Engineer: The binder covers a mostly helical surface of 2-oxo-4-hydroxy-4-carboxy-5-ureidoimidazoline decarboxylase from Didymodactylos carnosus, where hydrophobic patches lie among basic side chains and exposed loop backbone.

The target is: MTHSLTEINSLTEDEFVLLFGSIYEKTPSIAQQTWISCPFKSLTDLHEHMVDVVNHLSNDDKLKLIRSHPDLGSRMKMSSESVNEQSSLGLDRLTPDEYKQFQQINDEYKQKFGIPFICAVKHHKTREAILRAYEERLKHDTIDKEIEQALIEINQIAKFRLMDLVQE

The starting minibinder, our first parent sequence, is: MDKELKEYLKKLSKEEAIEDAAFIAAAALYNGETDYAEEVAEVLADVQPEDEEEREKMFNGYFNMYYEIFLKSQ

Predicted structure:
Amino acid sequence: MTHSLTEINSLTEDEFVLLFGSIYEKTPSIAQQTWISCPFKSLTDLHEHMVDVVNHLSNDDKLKLIRSHPDLGSRMKMSSESVNEQSSLGLDRLTPDEYKQFQQINDEYKQKFGIPFICAVKHHKTREAILRAYEERLKHDTIDKEIEQALIEINQIAKFRLMDLVQE
Amino acid sequence: MDKELKEYLKKLSKEEAIEDAAFIAAAALYNGETDYAEEVAEVLADVQPEDEEEREKMFNGYFNMYYEIFLKSQ
């Protein structure tokens, strides 16, 4: 169910946090701090205020935020041939080899950077594009670049989650 | 409707498109991008309008498999 800006701008702090507190994983304080800037002119204005709150987090709180978000990376390198073979056998069953592959995950990104691979799916759109993003980001030579990119992806996910809730 | 996704799925074989759409939808749902997960299923139905019951069964099977895999990555 979507909510109009007029409705959103009439919410109490508690109502606003109930509605928007999970926009950032396990970090309802971002919504709480964003509410202080009410009223909002648009969905973009609401999102920009949330991004500003994120940008002013301490480095430790930025890492906590990143580590709370879903990790897509550990499964990006699954062989499409193994998955296609399972589809020919029925969708409830994994072959023994496919099951082993899913359990024996090569998580190069997490090994290199110590953070989850966060990726805004709607922004990248296709399986091929997500895999390319994983491979390109794995090549970065500093964790600082990946922390910065992870926050960009988190803020993009937040925007899409807001679009699911806010009627303009 | 996502035009880039539609053109991508059109390039794949029937079953490959169903599997890739299921992967994308499962990843989107895992990320909390719920409306996009639903849009992916709608785009697939637009690309492959025939055999809806069979397509949905195959899509749901792949979707459940991938979603379980993402959940176990925690």
């Amino acid at each position: 169910m979507t909510h109009s800006l007029t409705e959103i701008n009439s919410l109490t702090e508690d109502e606003f946090v109930l509605l928007f507190g999970s926009i950032y994983e396990k970090t309802p304080s971002i919504a709480q701090q964003t509410w202080i800037s009410c009223p909002f002119k648009s969905l973009t204005d609401l999102h920009e205020h949330m991004v500003d709150v994120v940008n002013h987090l301490s480095n430790d709180d930025k890492l906590k935020l990143i580590r709370s978000h879903p990790d897509l990376g550990s499964r990006m390198k699954m062989s499409s041939e193994s998955v296609n073979e399972q589809s020919s056998l029925g969708l409830d069953r994994l072959t023994p080899d496919e099951y082993k592959q899913f359990q024996q995950i090569n998580d190069e990104y997490k090994q290199k950077f110590g953070i989850p691979f966060i990726c805004a799916v709607k922004h990248h759109k296709t399986r091929e594009a997500i895999l390319r993003a994983y491979e390109e980001r794995l090549k970065h030579d500093t964790i600082d670049k990946e922390i910065e990119q992870a926050l960009i992806e988190i803020n993009q996910i937040a925007k899409f989650r807001l679009m699911d809730l806010v009627q303009e | 409707m996502d035009k880039e996704l539609k053109e991508y799925l059109k390039k794949l074989s029937k079953e490959e498109a169903i599997e890739d759409a299921a992967f994308i939808a499962a990843a989107a749902l895992y990320n909390g991008e719920t409306d996009y997960a639903e849009e992916v299923a709608e785009v697939l139905a637009d690309v492959q309008p025939e055999d809806e019951e069979e397509r949905e069964k195959m899509f749901n099977g792949y979707f459940n498999m991938y979603y379980e895999i993402f959940l176990k990555s925690q």

Analyst: All structures and binding effects here are computed, and confirming them would take experiments.

Engineer: Which binds more tightly, F59P or the parent sequence?

Analyst: The parent, by a large predicted margin. Binder position 59 makes no steady target contact either way, but proline probably distorts helix 4. The binder shifts, and its Glu19 and Tyr66 lose their bonds to target Arg127.

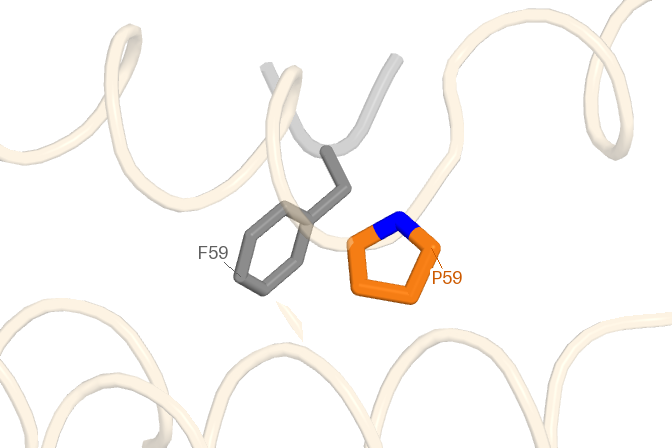
F59P, with the old binder overlaid on the new pose; close-ups show old side chains gray, new ones orange and target residues blue, though none is near enough here. Dashes in these pictures mark polar contacts in a single prediction; only those that persist from model to model count as bonds in the text.

Engineer: Is E33D a stronger or weaker binder?

Analyst: Much weaker, as modelled. The binder's loop residue Glu33 rests against target Ala120 and Val121 and hydrogen-bonds to the backbone of Val121 and Lys122. Aspartate only grazes target Arg161 in a shifted pose. It keeps the charge but seems too short to reach that backbone.

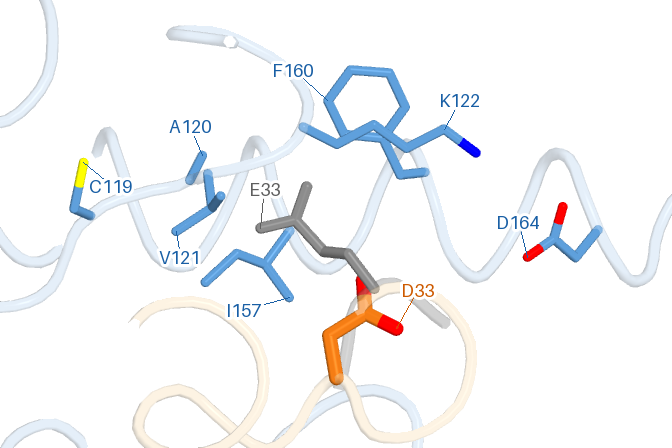
E33D near target Ala120, Val121 and Lys122.

Engineer: Is F23Y likely to hurt the interaction?

Analyst: Yes, the predicted harm is large. Phe23, on binder helix 2, lies against target Met76 and Arg127. With tyrosine, no reliable pose emerges, perhaps because the added hydroxyl is crowded or buried without a partner.

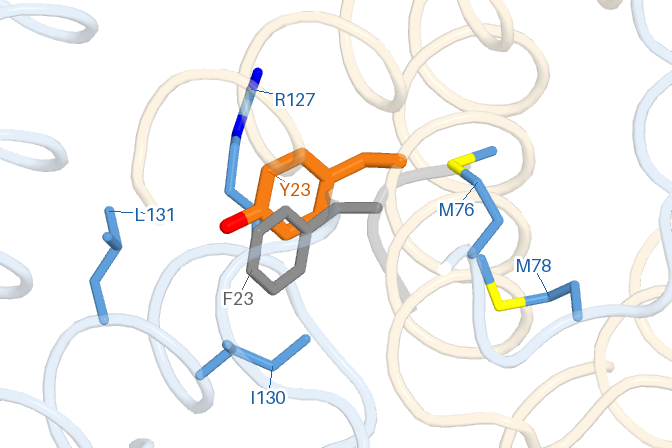
F23Y near target Met76, Arg127 and Ile130.

Engineer: Can Y36L be regarded as beneficial?

Analyst: No, it is predicted to be inconsequential, so the parent stays. Leucine on binder helix 3 preserves the packing against target Val121 and Lys122 but loses the hydrogen bond to Lys125's backbone. As the pose shifts, binder Glu4 gains a salt bridge to that lysine, which may compensate.

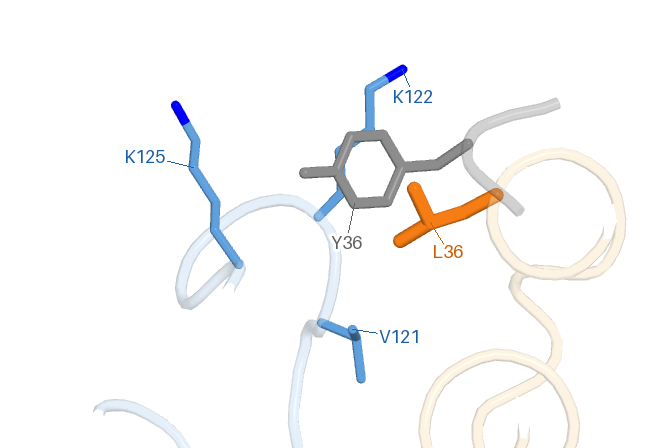
Y36L beside target Val121, Lys122 and Lys125.

Engineer: Is D20F going to bind worse?

Analyst: Yes, far worse in the prediction. Asp20, on binder helix 2, forms a salt bridge with target Arg127. Phenylalanine adds bulk and cannot pair with that charge, plausibly explaining why the variant has no dependable placement.

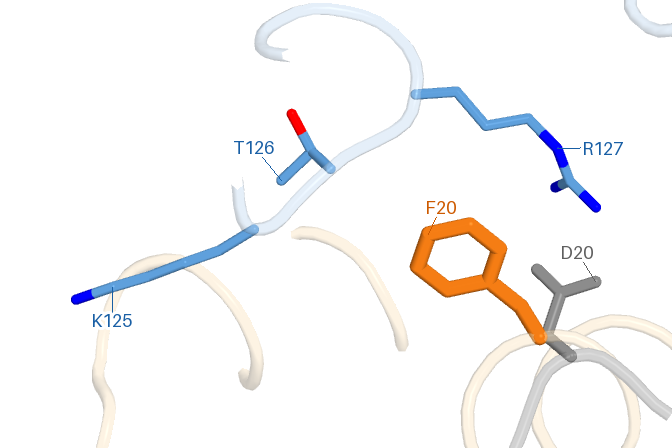
D20F beside target Lys125, Thr126 and Arg127.

Engineer: Between Y30F and the parent sequence, which binds more tightly?

Analyst: The parent is predicted to, by far. Either ring on binder helix 2 contacts target Pro70 and Leu72, so the contacts don't explain why removing the hydroxyl costs so much.

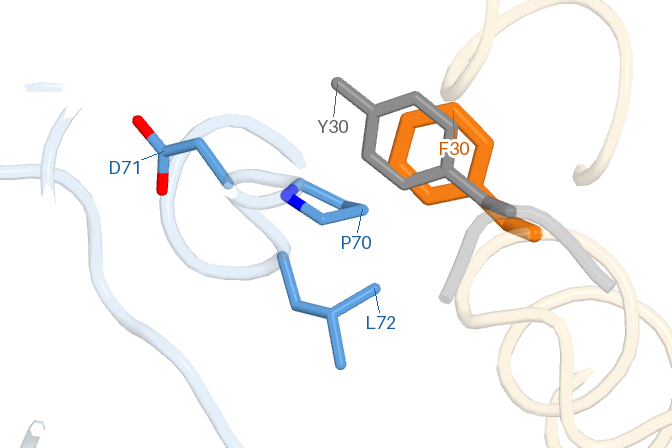
Y30F beside target Pro70, Asp71 and Leu72.

Engineer: Does E4R+E15R make a stronger or weaker binder?

Analyst: A much weaker one is expected. In the parent, Glu4 on helix 1 touches target Lys125, while Glu15 on helix 2 has no lasting contact. The variant's pose is uncertain. Arginines may be repelled by this basic patch, but neither mutation is tested alone.

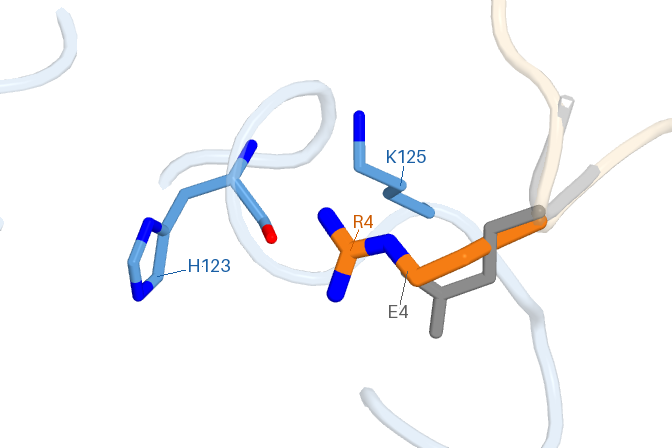
E4R overlaid on the parent pose, near target His123 and Lys125.

Engineer: Is F23R+A27M likely to hurt?

Analyst: Yes, predicted binding falls sharply, with no convincing pose. Both sit on binder helix 2. Arg23 would bring positive charge beside target Arg127, and methionine might crowd the space where Ala27 brushes target Leu72 and Val121. Either could be responsible.

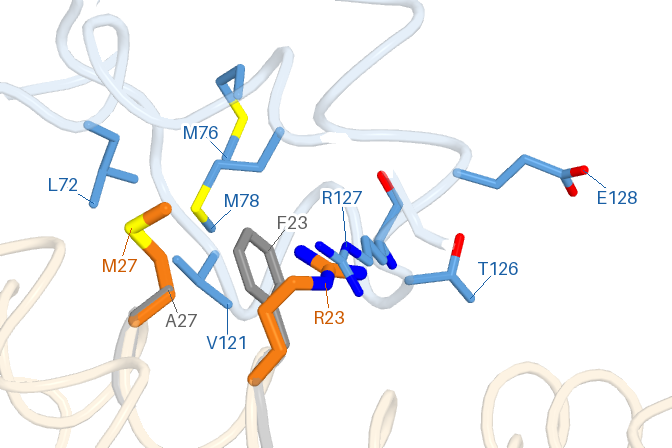
F23R+A27M overlaid on the parent pose, near target Leu72, Met76, Val121 and Arg127.

Engineer: Does Y67F benefit engagement of the target?

Analyst: Yes, predicted binding improves, and this becomes the parent sequence. Tyr67 on binder helix 4 has no steady contact, and phenylalanine only skims target Ser74, but the binder resettles. Its Phe23 gains target Ile130, and its Tyr30 makes a backbone hydrogen bond with target Asp71, while some contacts with target Met78, Arg161 and Asp164 go. The benefit may come from this repositioning.

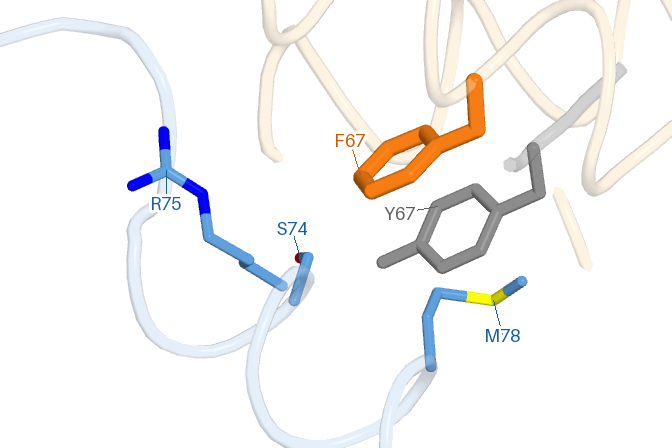
Y67F near target Ser74, Arg75 and Met78.

Engineer: On that new parent, is Y62D going to bind worse?

Analyst: Yes, much worse, as computed. Tyr62 on binder helix 4 lightly touches target Leu94 and Pro96, whereas aspartate just reaches Arg93. The damage may be indirect: the pose moves, and binder Phe23 loses target Phe102 and Ile130.

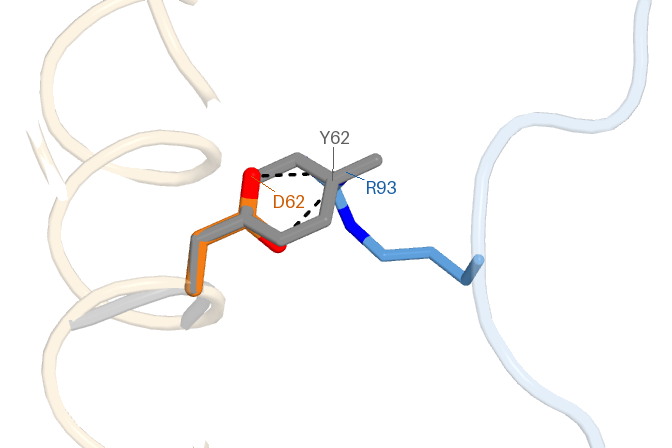
Y62D near target Arg93, with the old binder overlaid on the new pose.

Engineer: Which holds the target more tightly, F23V+Y62M or the parent sequence?

Analyst: The parent, by a wide modelled margin. Binder Val23 keeps target Phe102 and Arg127 but misses Ile130, while binder Met62 settles against target Leu94. Valine may underfill the patch, although this trial cannot separate the mutations.

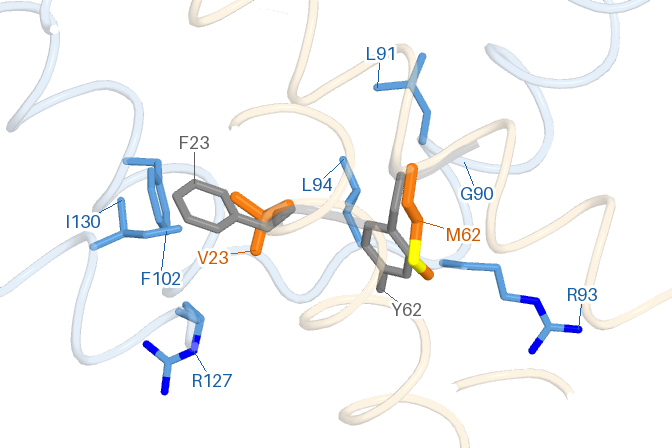
F23V+Y62M near target Leu94, Phe102, Arg127 and Ile130.

Engineer: Is E33H+F70M stronger or weaker?

Analyst: Far weaker in the prediction, with no trustworthy pose. Histidine probably cannot reproduce binder Glu33's hydrogen bonds to the target backbone, and methionine replaces the helix 4 ring that meets target Phe102. Their shares of the loss are unknown.

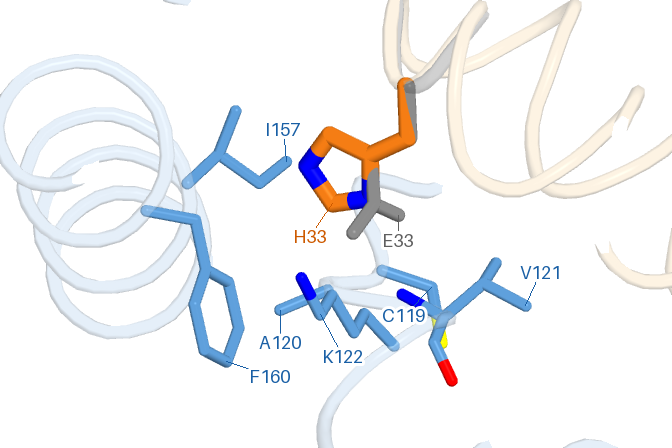
E33H overlaid on the parent pose, near target Ala120, Val121, Lys122 and Ile157.

Engineer: Is E16Q+N64E likely to hurt the interaction?

Analyst: No, it is predicted to help, and both mutations join the parent sequence. On binder helix 2, Glu16 has no steady contact, whereas Gln16 grazes target Glu98 and Arg127. On helix 4, position 64 trades packing against target Val83 for light contact with Ser82 and Ser87. Binder Tyr66 gains a hydrogen bond to target Tyr99's backbone, and binder Phe67 meets target Arg75. Removing a negative charge near Glu98 may help, but neither mutation is isolated.

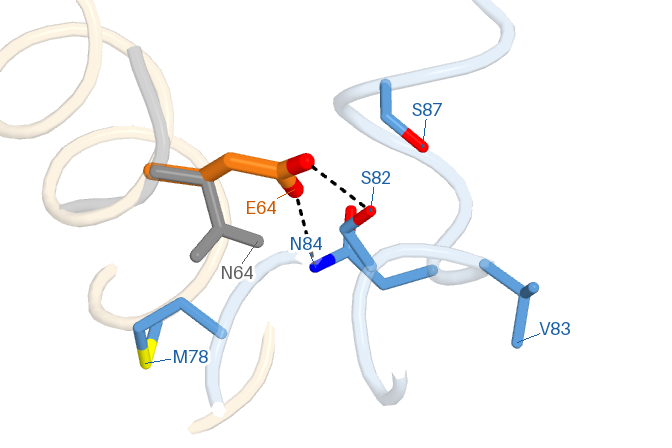
N64E near target Ser82, Val83 and Ser87.

Engineer: Can E19Q be counted as beneficial?

Analyst: No, computed binding is about unchanged, so Glu19 stays. Glutamine on binder helix 2 removes a like charge near target Glu98 but loosens contact with Pro96, and binder Tyr66 loses its hydrogen bond to target Tyr99. These effects may cancel.

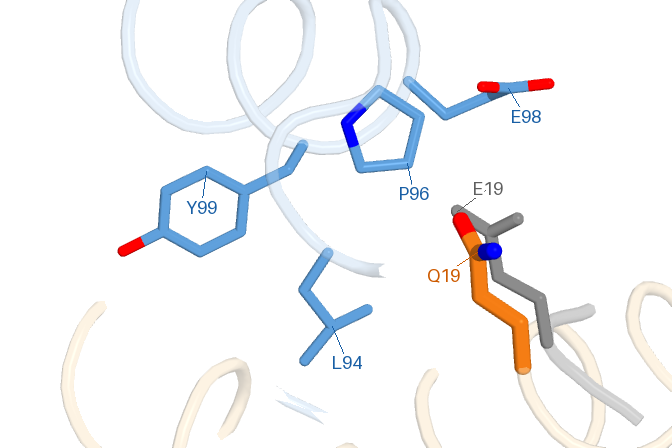
E19Q near target Pro96, Glu98 and Tyr99.

Engineer: Is F23W going to bind worse?

Analyst: Yes, far worse, as modelled. Binder Trp23 retains target Arg127 and Ile130 but exchanges Phe102 for Met76. The pose shifts, and binder Asp20 loses its packing against Arg127. The larger ring apparently cannot sit where phenylalanine does.

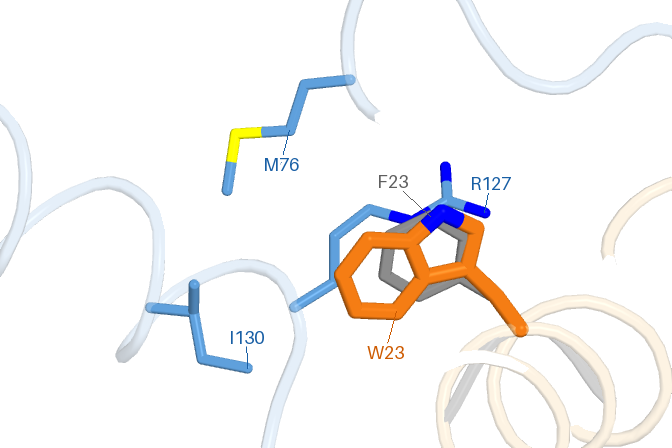
F23W near target Met76, Arg127 and Ile130, with the old binder overlaid on the new pose.

Engineer: Compare E33D+K72E with the parent sequence: which binds more tightly?

Analyst: The parent, with a large predicted lead. Binder Asp33 loses the hydrogen bonds to the target backbone and merely brushes Lys122. On helix 4, Glu72 keeps the backbone hydrogen bond to target Lys110 but brings negative charge near Asp107. E33D alone is harmful on the starting design, so it probably contributes here.

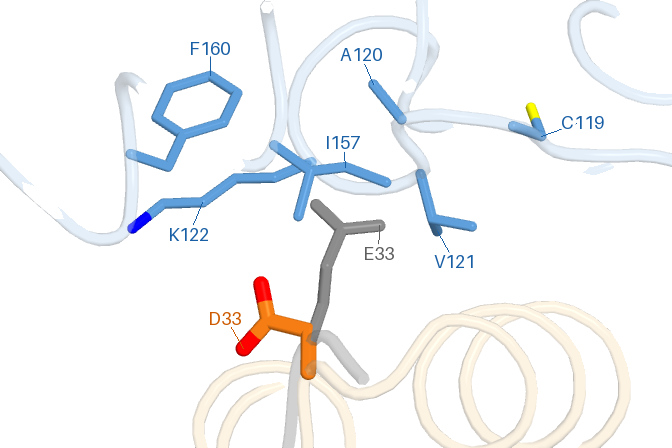
E33D near target Val121, Lys122 and Ile157.

Engineer: Is K57E+E64N stronger or weaker?

Analyst: Neither; it is predicted to be on par, and the parent stays. On binder helix 4, position 57 loses faint contact with target Glu85 and Gln86, while the restored Asn64 hydrogen-bonds to target Ser82. Glu64 may therefore be dispensable, though the accompanying mutation clouds that inference.

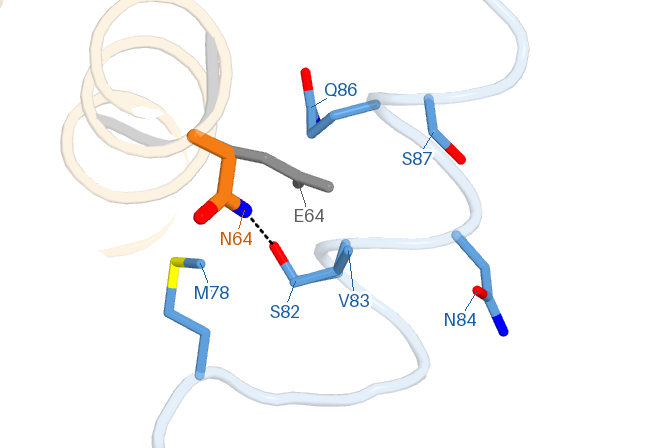
E64N near target Ser82, Gln86 and Ser87.

Engineer: Which design is best overall?

Analyst: The one carrying E16Q+N64E+Y67F. It is predicted to bind far better than the start, with a confidently modelled interface.

Its sequence is: MDKELKEYLKKLSKEQAIEDAAFIAAAALYNGETDYAEEVAEVLADVQPEDEEEREKMFNGYFEMYFEIFLKSQ

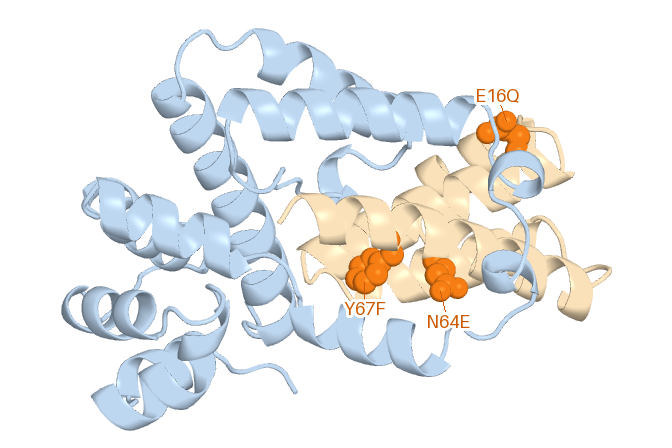
The final complex, with the target pale blue, the binder pale orange and the side chains changed by E16Q+N64E+Y67F as orange spheres.

Engineer: What does this target want from a binder?

Analyst: The predictions favor a hydrophobic center with precisely placed acids. On the binder, Phe23 fits against target Phe102, Arg127 and Ile130, Asp20 pairs with Arg127, and Glu33 has the length to reach the backbone of target Val121 and Lys122. They also favor tyrosine at binder positions 30 and 62 and phenylalanine at 67, in a pose where binder Tyr66, Ile69 and Phe70 gather around target Phe102. Gln16 and Glu64 are favored as a pair, while Gln19 and Leu36 appear tolerated where tried.

They disfavor enlarging binder Phe23 or adding a hydroxyl to it, shortening Glu33, replacing Asp20 with a hydrophobic ring, removing Tyr30's hydroxyl, placing aspartate at 62, introducing arginines at 4 and 15 together, and putting proline within helix 4.